The target is a HicB-like antitoxin of toxin-antitoxin system domain-containing protein from Hyphomicrobiales.

Target sequence: MSAEQSYTFYTHSSSAESENDRWAYTGIPDIFYGDAESARREVLALRDEVTAEAEEDWSPRRLEKIETLPITKETILALLNDGVGSLVKSYEVIDVIN

Starting minibinder sequence: HVERVLAELQRLLEQRVAVAQEEEADEALFYRLADRYKEVFDRNKGYFSDYDAVFWRNQFREALYYFYRMRYKRREARAARQ

Backbone model:
């Protein structure tokens, strides 16, 4: 049995964008959180700022949970060379914040 | 022609992201780059496919959201140091 550990992280993205290419390079970095509460709090804070100050329409945001592959030299190399998508074992949208 | 416009939008997007990443982000520069992006987009949107119009409009918003998030993150980091 593997001694290497998988981790759970959270992130968020615009519902206007396709899940099929979730990890494709866009020029705008993703930000990851250690727990769902932290990710949700930031999305809510972002919504507050957008709706209070900007004339921009709020686009609903997906709150996303990922589980990583076991963390090894090989999976770290894959992360460094091929990006976050190569480290993702499972992906789940756990909420949509309207 | 469209390919050059989209490359310019990508360049402007990446410049805005870089500004947002600075420890002392130059907010005025960020918004000038945002205005330039919008100008380029609006001037040329008649040439875009429906897909490109939606995508590059969304990228404008996402860069703005990224700026707000980086500003917030820096404020939190400073508070934690005090």
């Amino acid at each position: 049995m593997s001694a290497e550990q998988s981790y759970t992280f959270y992130t968020h993205s615009s519902s206007a964008e396709s899940e099929n290419d979730r990890w494709a390079y866009t020029g705008i970095p993703d930000i990851f959180y250690g727990d769902a509460e932290s990710a949700r709090r930031e999305v809510l804070a972002l919504r507050d700022e957008v709706t209070a100050e900007a004339e921009e329409d709020w686009s609903p945001r997906r709150l996303e949970k990922i589980e990583t592959l076991p963390i090894t030299k090989e999976t770290i190399l894959a992360l460094l060379n091929d990006g976050v998508g190569s480290l993702v074992k499972s992906y789940e949208v756990i909420d949509v914040i309207n | 022609h469209v390919e050059r416009v989209l490359a310019e939008l990508q360049r402007l997007l990446e410049q805005r992201v870089a500004v947002a990443q600075e420890e002392e982000a130059d907010e005025a520069l960020f918004y000038r780059l945002a205005d330039r992006y919008k100008e380029v987009f609006d001037r040329n949107k008649g040439y875009f496919s429906d897909y490109d119009a939606v995508f590059w409009r969304n990228q404008f918003r996402e860069a703005l959201y990224y700026f707000y998030r980086m500003r917030y993150k820096r404020r939190e980091a400073r508070a934690a140091r005090q």

All structures and binding outcomes described here are computed predictions, not experimental measurements.

The starting design is the first template, the best design so far against which a variant is compared. R57Y+R69E replaces two arginines on its helix 3. Binder R57 forms a salt bridge with target E56, while R69 lies against target H12, I31 and E42. If this pair is introduced, predicted binding is greatly impaired. The variant cannot be placed reliably on the target. A lost salt bridge and a new negative charge near target E42 are both plausible causes, but their effects cannot be separated.

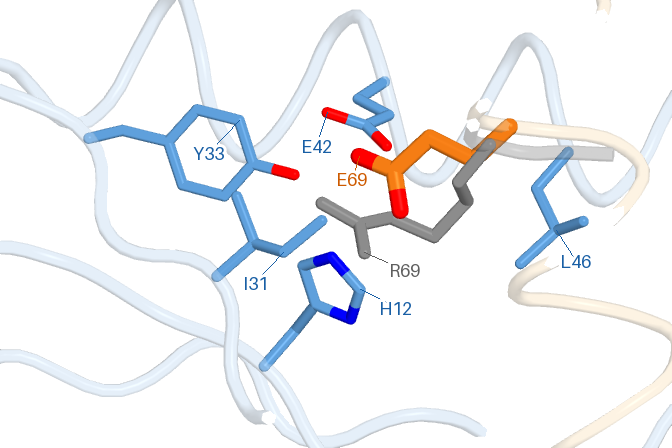
R69E overlaid on the template's pose near target H12, I31 and E42, with the old side chain gray, the new one orange and target residues blue. Only one of the repeated predictions is pictured each time, with dashes for its possible hydrogen bonds; the discussion ignores those that don't recur across predictions.

Y68Q changes a helix 3 tyrosine that rests on L46, E49 and V50 of a target helix. Predicted affinity for this variant goes down, and its binding position is uncertain. Glutamine probably covers the nonpolar leucine and valine less well than the ring does.

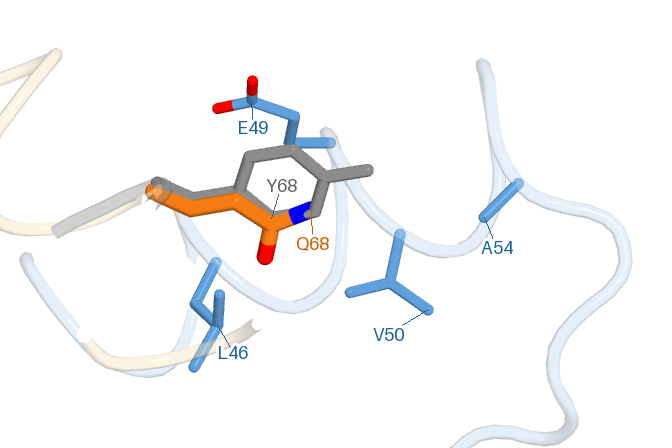
Y68Q overlaid on the template's pose beside target L46, E49 and V50.

R69Y puts an aromatic ring in place of the arginine that meets target H12, I31 and E42. Its status is a gain in predicted affinity, and it becomes the template. Y69 sits against target I31. Nearby, binder L64 reaches target E56, Y72 meets target E49 and K73 pairs with target E42, although Y68 leaves target L46. An uncharged side chain may be a better neighbor for the hydrophobic I31.

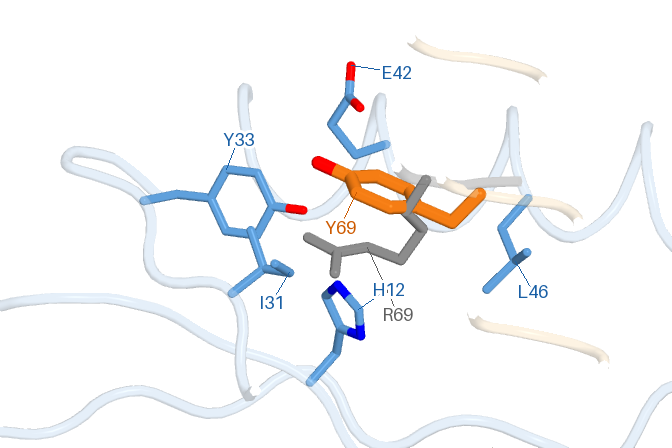
R69Y with target H12, I31, Y33, E42 and L46.

Q21R+E62Y alters helices 1 and 3. Binder Q21 only grazes target P29, whereas E62 forms a salt bridge with target R61 and lies near the like-charged target E17. With both mutations introduced, the computed verdict is a large impairment. No dependable model of the complex emerges, so contacts cannot show which mutation is responsible.

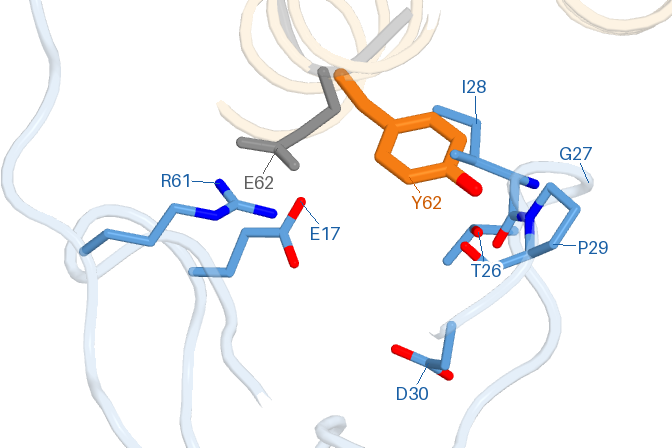
E62Y overlaid on the template's pose among target E17, I28, P29 and R61.

V17S replaces a helix 1 valine that nestles against I28 and P29 in a target loop. Predicted affinity falls sharply, and the variant has no well-defined placement. Serine is small and polar, so it probably fails to supply the hydrophobic surface that these loop residues need.

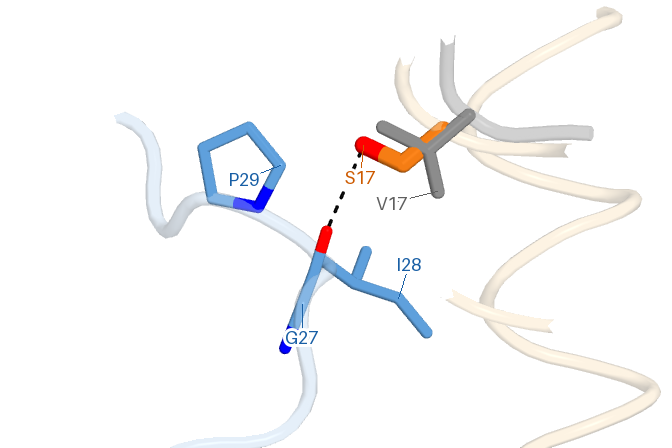
V17S beside target G27, I28 and P29.

Y72R changes a helix 3 tyrosine that lies on target A45 and E49. Modelled affinity improves over the template, and the mutation is carried forward with R69Y. R72 keeps the contact with A45 and forms salt bridges with target E42 and E49, while binder K73 gives up its bridge to E42. Among other shifts, binder N58 gains a hydrogen bond to target S14. Arginine seems well suited here because its stem can cover the alanine while its charged tip reaches the flanking glutamates.

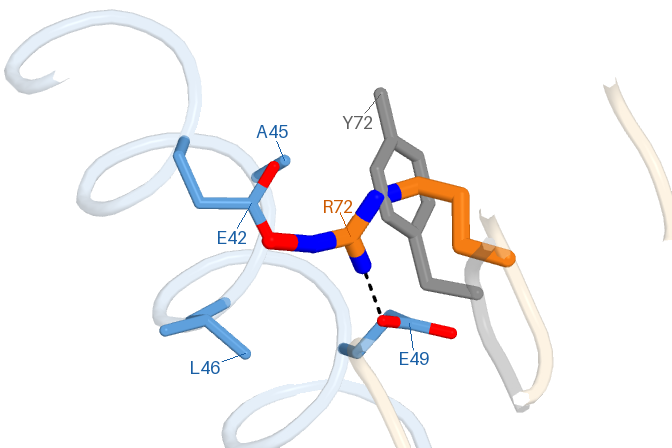
Y72R with target E42, A45, L46 and E49.

Y68E+Y69K puts charges in place of adjacent helix 3 tyrosines. In the template, Y68 touches target E49 and V50, and Y69 touches target I31 and E42. If both mutations are made, binding is expected to be much weaker. E68 sits near the negative target E49, and K69, though it contacts target H12, I31 and E42, approaches the positive target R61. Repulsion at either position could contribute.

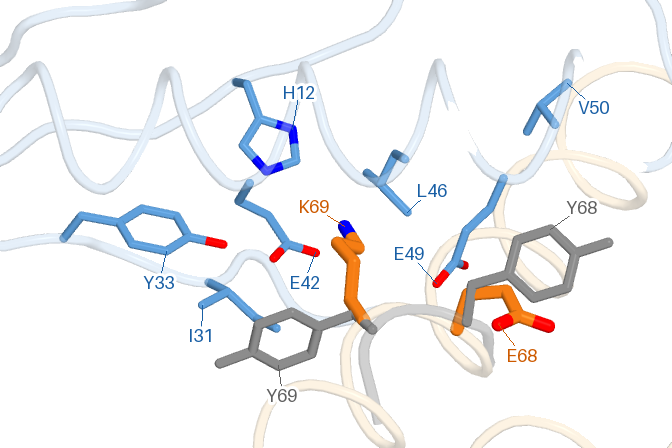
Y68E+Y69K with target H12, I31, E42, E49 and V50.

Y66Q removes a helix 3 ring that leans on target I28 and P29. Predicted affinity for the variant drops. Q66 retains only P29, and binder V17 also loses I28, although binder E62 now touches it. The likely cost is poorer coverage of this hydrophobic loop by a smaller, polar side chain.

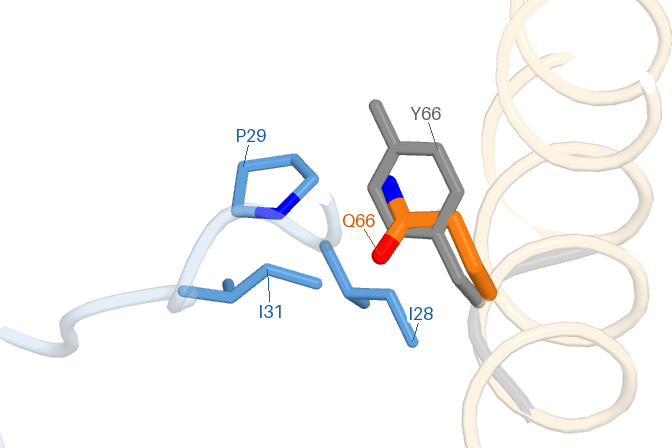
Y66Q beside target I28, P29 and I31.

V17Y enlarges the helix 1 valine, which touches target I28 in this template. Its status is greatly diminished predicted affinity. Y17 reaches both I28 and P29, but binder E14 loses its hydrogen bond to target Y25. The bulky ring may shift the way helix 1 sits, so that added local contact comes at a neighbor's expense.

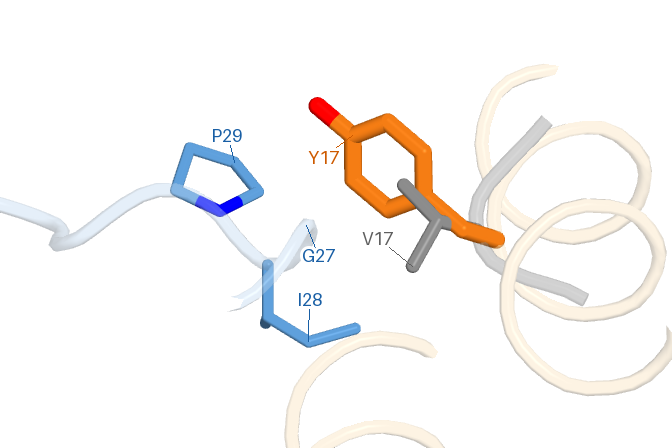
V17Y beside target G27, I28 and P29.

V17H+L64Y changes the same valine, next to target I28, along with a helix 3 leucine that only brushes target A54. When the pair is introduced, the predicted result is a severe impairment. H17 hydrogen bonds to the backbone of target G27 and touches P29, while Y64 lies against target E56. These contacts do not explain the loss, though it agrees with the earlier replacements of V17.

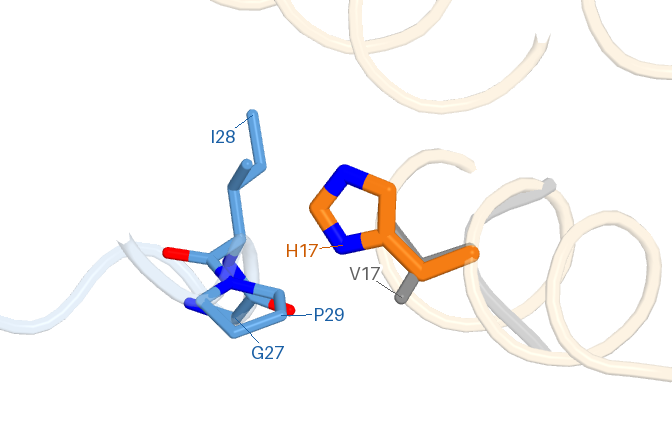
V17H beside target G27, I28 and P29.

Y68K+Y69I again replaces the neighboring tyrosines, Y68 on target E49 and V50 and Y69 on target I31 and E42. Predicted affinity goes up, and both mutations enter the template. K68 runs along target L46, E49 and V50 and forms salt bridges with E49, E53 and E55. I69 fits against target I31, E42 and L46, and binder Y31 gains a hydrogen bond to target E55.

Lysine offers a hydrocarbon stem for the nonpolar surface and a positive tip for the acids around it, a combination that glutamine and glutamate lack. Isoleucine keeps position 69 uncharged and hydrophobic. Either may help, and neither is tested alone.

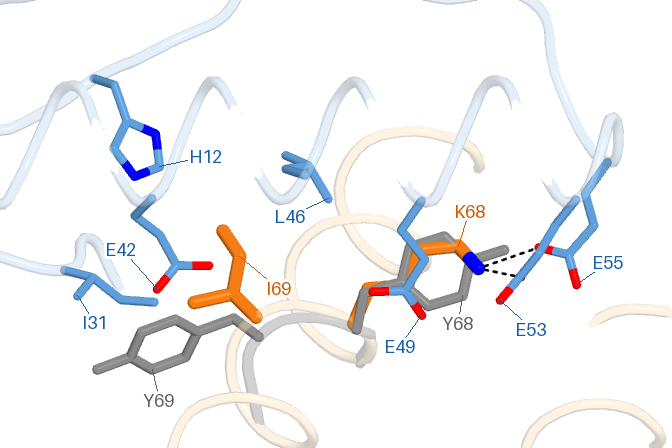
Y68K+Y69I with target I31, E42, L46, E49, E53 and E55.

Y31T+L64I shortens the helix 2 tyrosine that touches and hydrogen bonds to target E55, and reshapes the leucine resting on target E56. Computed affinity is roughly retained, and the template stays as it is. T31 makes no lasting contact and I64 only skims E56, which suggests that the original contacts with this acidic loop add little.

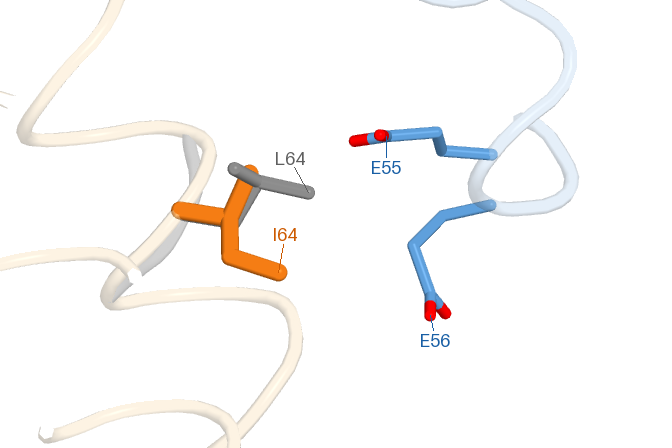
L64I near target E55 and E56.

V17L adds one carbon to the valine, which now contacts both target I28 and P29. If this mutation is introduced, the modelled verdict is impairment. L17 keeps only I28. Along helix 1, binder Q10 loses its hydrogen bond to the target T26 backbone, L13 leaves target I28, and E14 loses its bond to target Y25. Hydrophobicity alone appears insufficient, and valine's compact shape may let the whole helix settle against the loop.

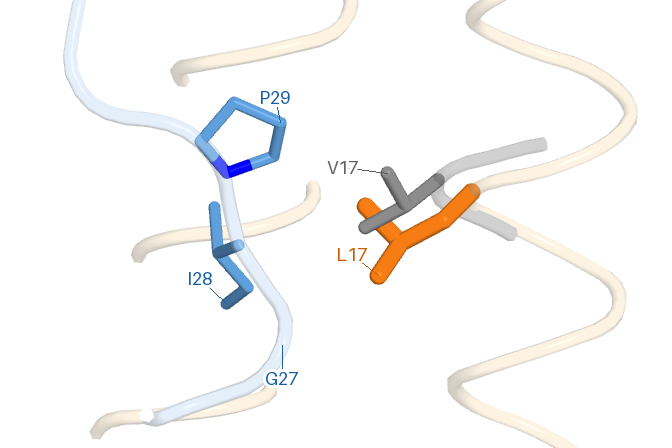
V17L beside target G27, I28 and P29.

E62Y, now on its own, replaces the glutamate that pairs with target R61 and lies close to target E17. Predicted affinity stays about the same, and the mutation is not kept. Y62 hydrogen bonds to target S14 and S59 and lies against S14 and E17, while the binder's own R61 gains a salt bridge with target E56. New contacts and relief from repulsion may offset the lost charge pair. This casts suspicion on Q21R in the earlier double variant, although the template has changed since then.

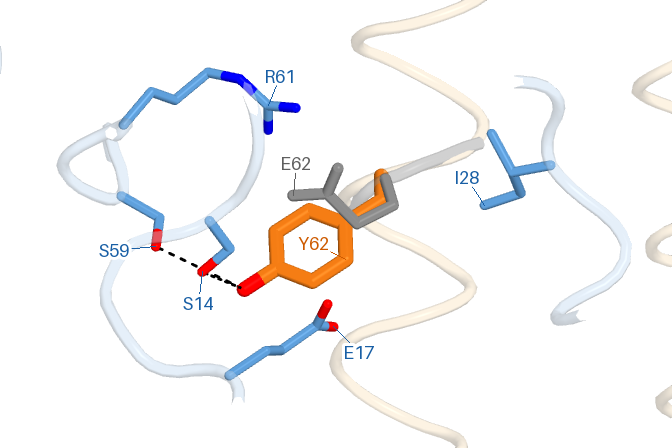
E62Y with target S14, E17, S59 and R61.

N58Y+F60V changes two helix 3 residues, N58 at the fringe of target A16 and F60 against target E56. Its status is diminished predicted affinity relative to the template. Y58 gains contact with target A16 and E17, but V60 scarcely reaches E56. Binder L64 also leaves E56, and Q59 loses a hydrogen bond to the target T26 backbone. Either removing the phenyl ring or adding bulk at position 58 could be the cause.

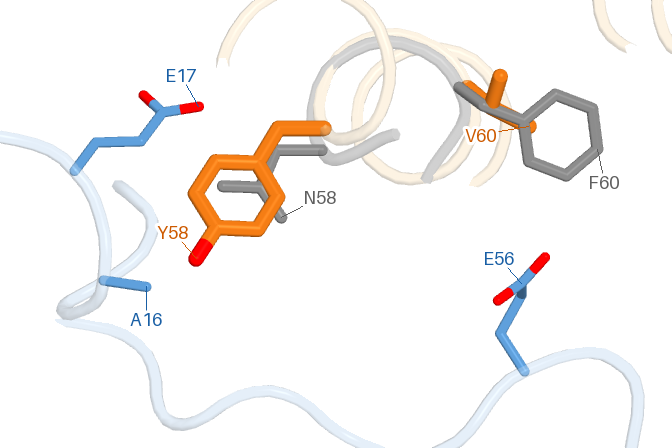
N58Y+F60V with target A16, E17 and E56.

L64I alone moves the branch point of the side chain lying on target E56. With this mutation, essentially no change in binding is predicted, and the template stands. I64 has no persistent target contact, and binder Y31 and F60 lose touch with target E55 and E56, respectively. Packing against these glutamates again looks dispensable.

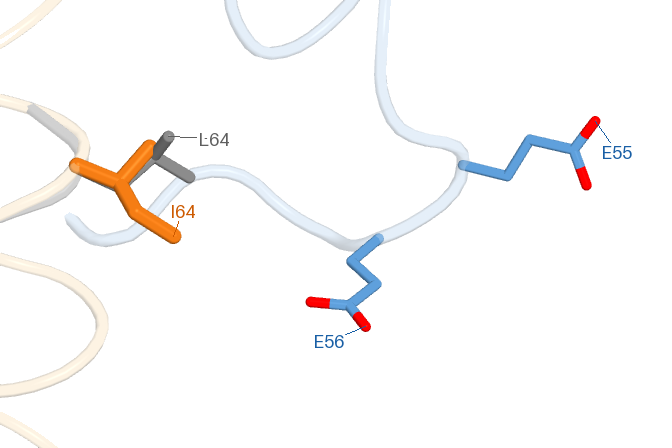
L64I beside target E55 and E56.

Y66F removes the hydroxyl from the ring that covers target I28, P29 and I31. Predicted affinity is about level, so the template keeps its tyrosine. F66 touches the same residues. Set beside Y66Q, this suggests that the ring matters and the hydroxyl contributes little.

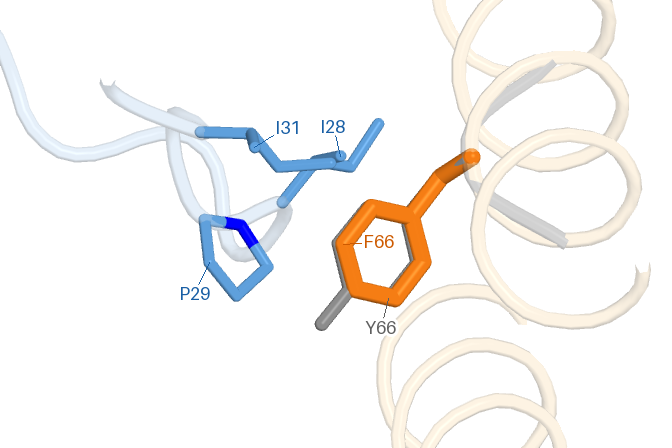
Y66F beside target I28, P29 and I31.

The best design overall carries Y68K+R69I+Y72R relative to the start. It is predicted to bind far better than the starting design, and its interface is modelled with confidence.

Final sequence: HVERVLAELQRLLEQRVAVAQEEEADEALFYRLADRYKEVFDRNKGYFSDYDAVFWRNQFREALYYFKIMRRKRREARAARQ

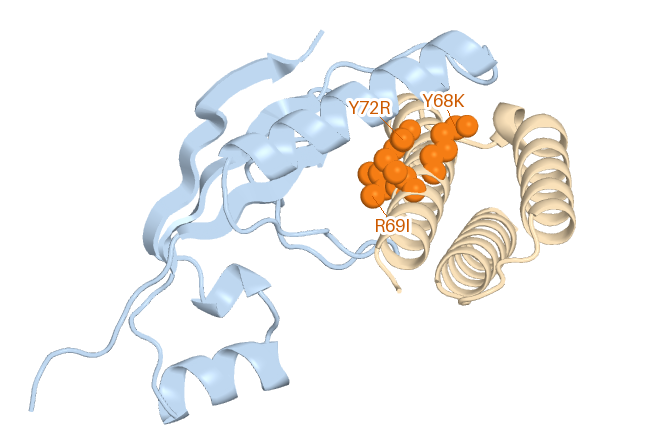
The whole final complex, with the target pale blue, the binder pale orange and the side chains of Y68K+R69I+Y72R as orange spheres.

The predictions favor a binder whose helix 3 covers this target's hydrophobic residues and offers positive charge to the glutamates beside them. Long cationic side chains suit binder positions 68 and 72, which together with R71 face target E42, E49, E53 and E55. Position 69 does best with an uncharged residue, isoleucine or tyrosine, against target I31. Position 66 favors an aromatic ring over target I28 and P29. Binder Y65 also lies in the interface, against target L46, V50 and W58, though no variant tests it. On helix 1, position 17 favors valine, with Q10, L13 and E14 meeting the same target loop.

Binder positions 31, 62 and 64 tolerate threonine, tyrosine and isoleucine, respectively, without predicted gain. The predictions argue against a polar or larger residue at position 17 and against glutamine at 66 or 68. They also disfavor acidic residues at 68 or 69, facing the target's acidic helix, although that evidence comes only from paired mutations.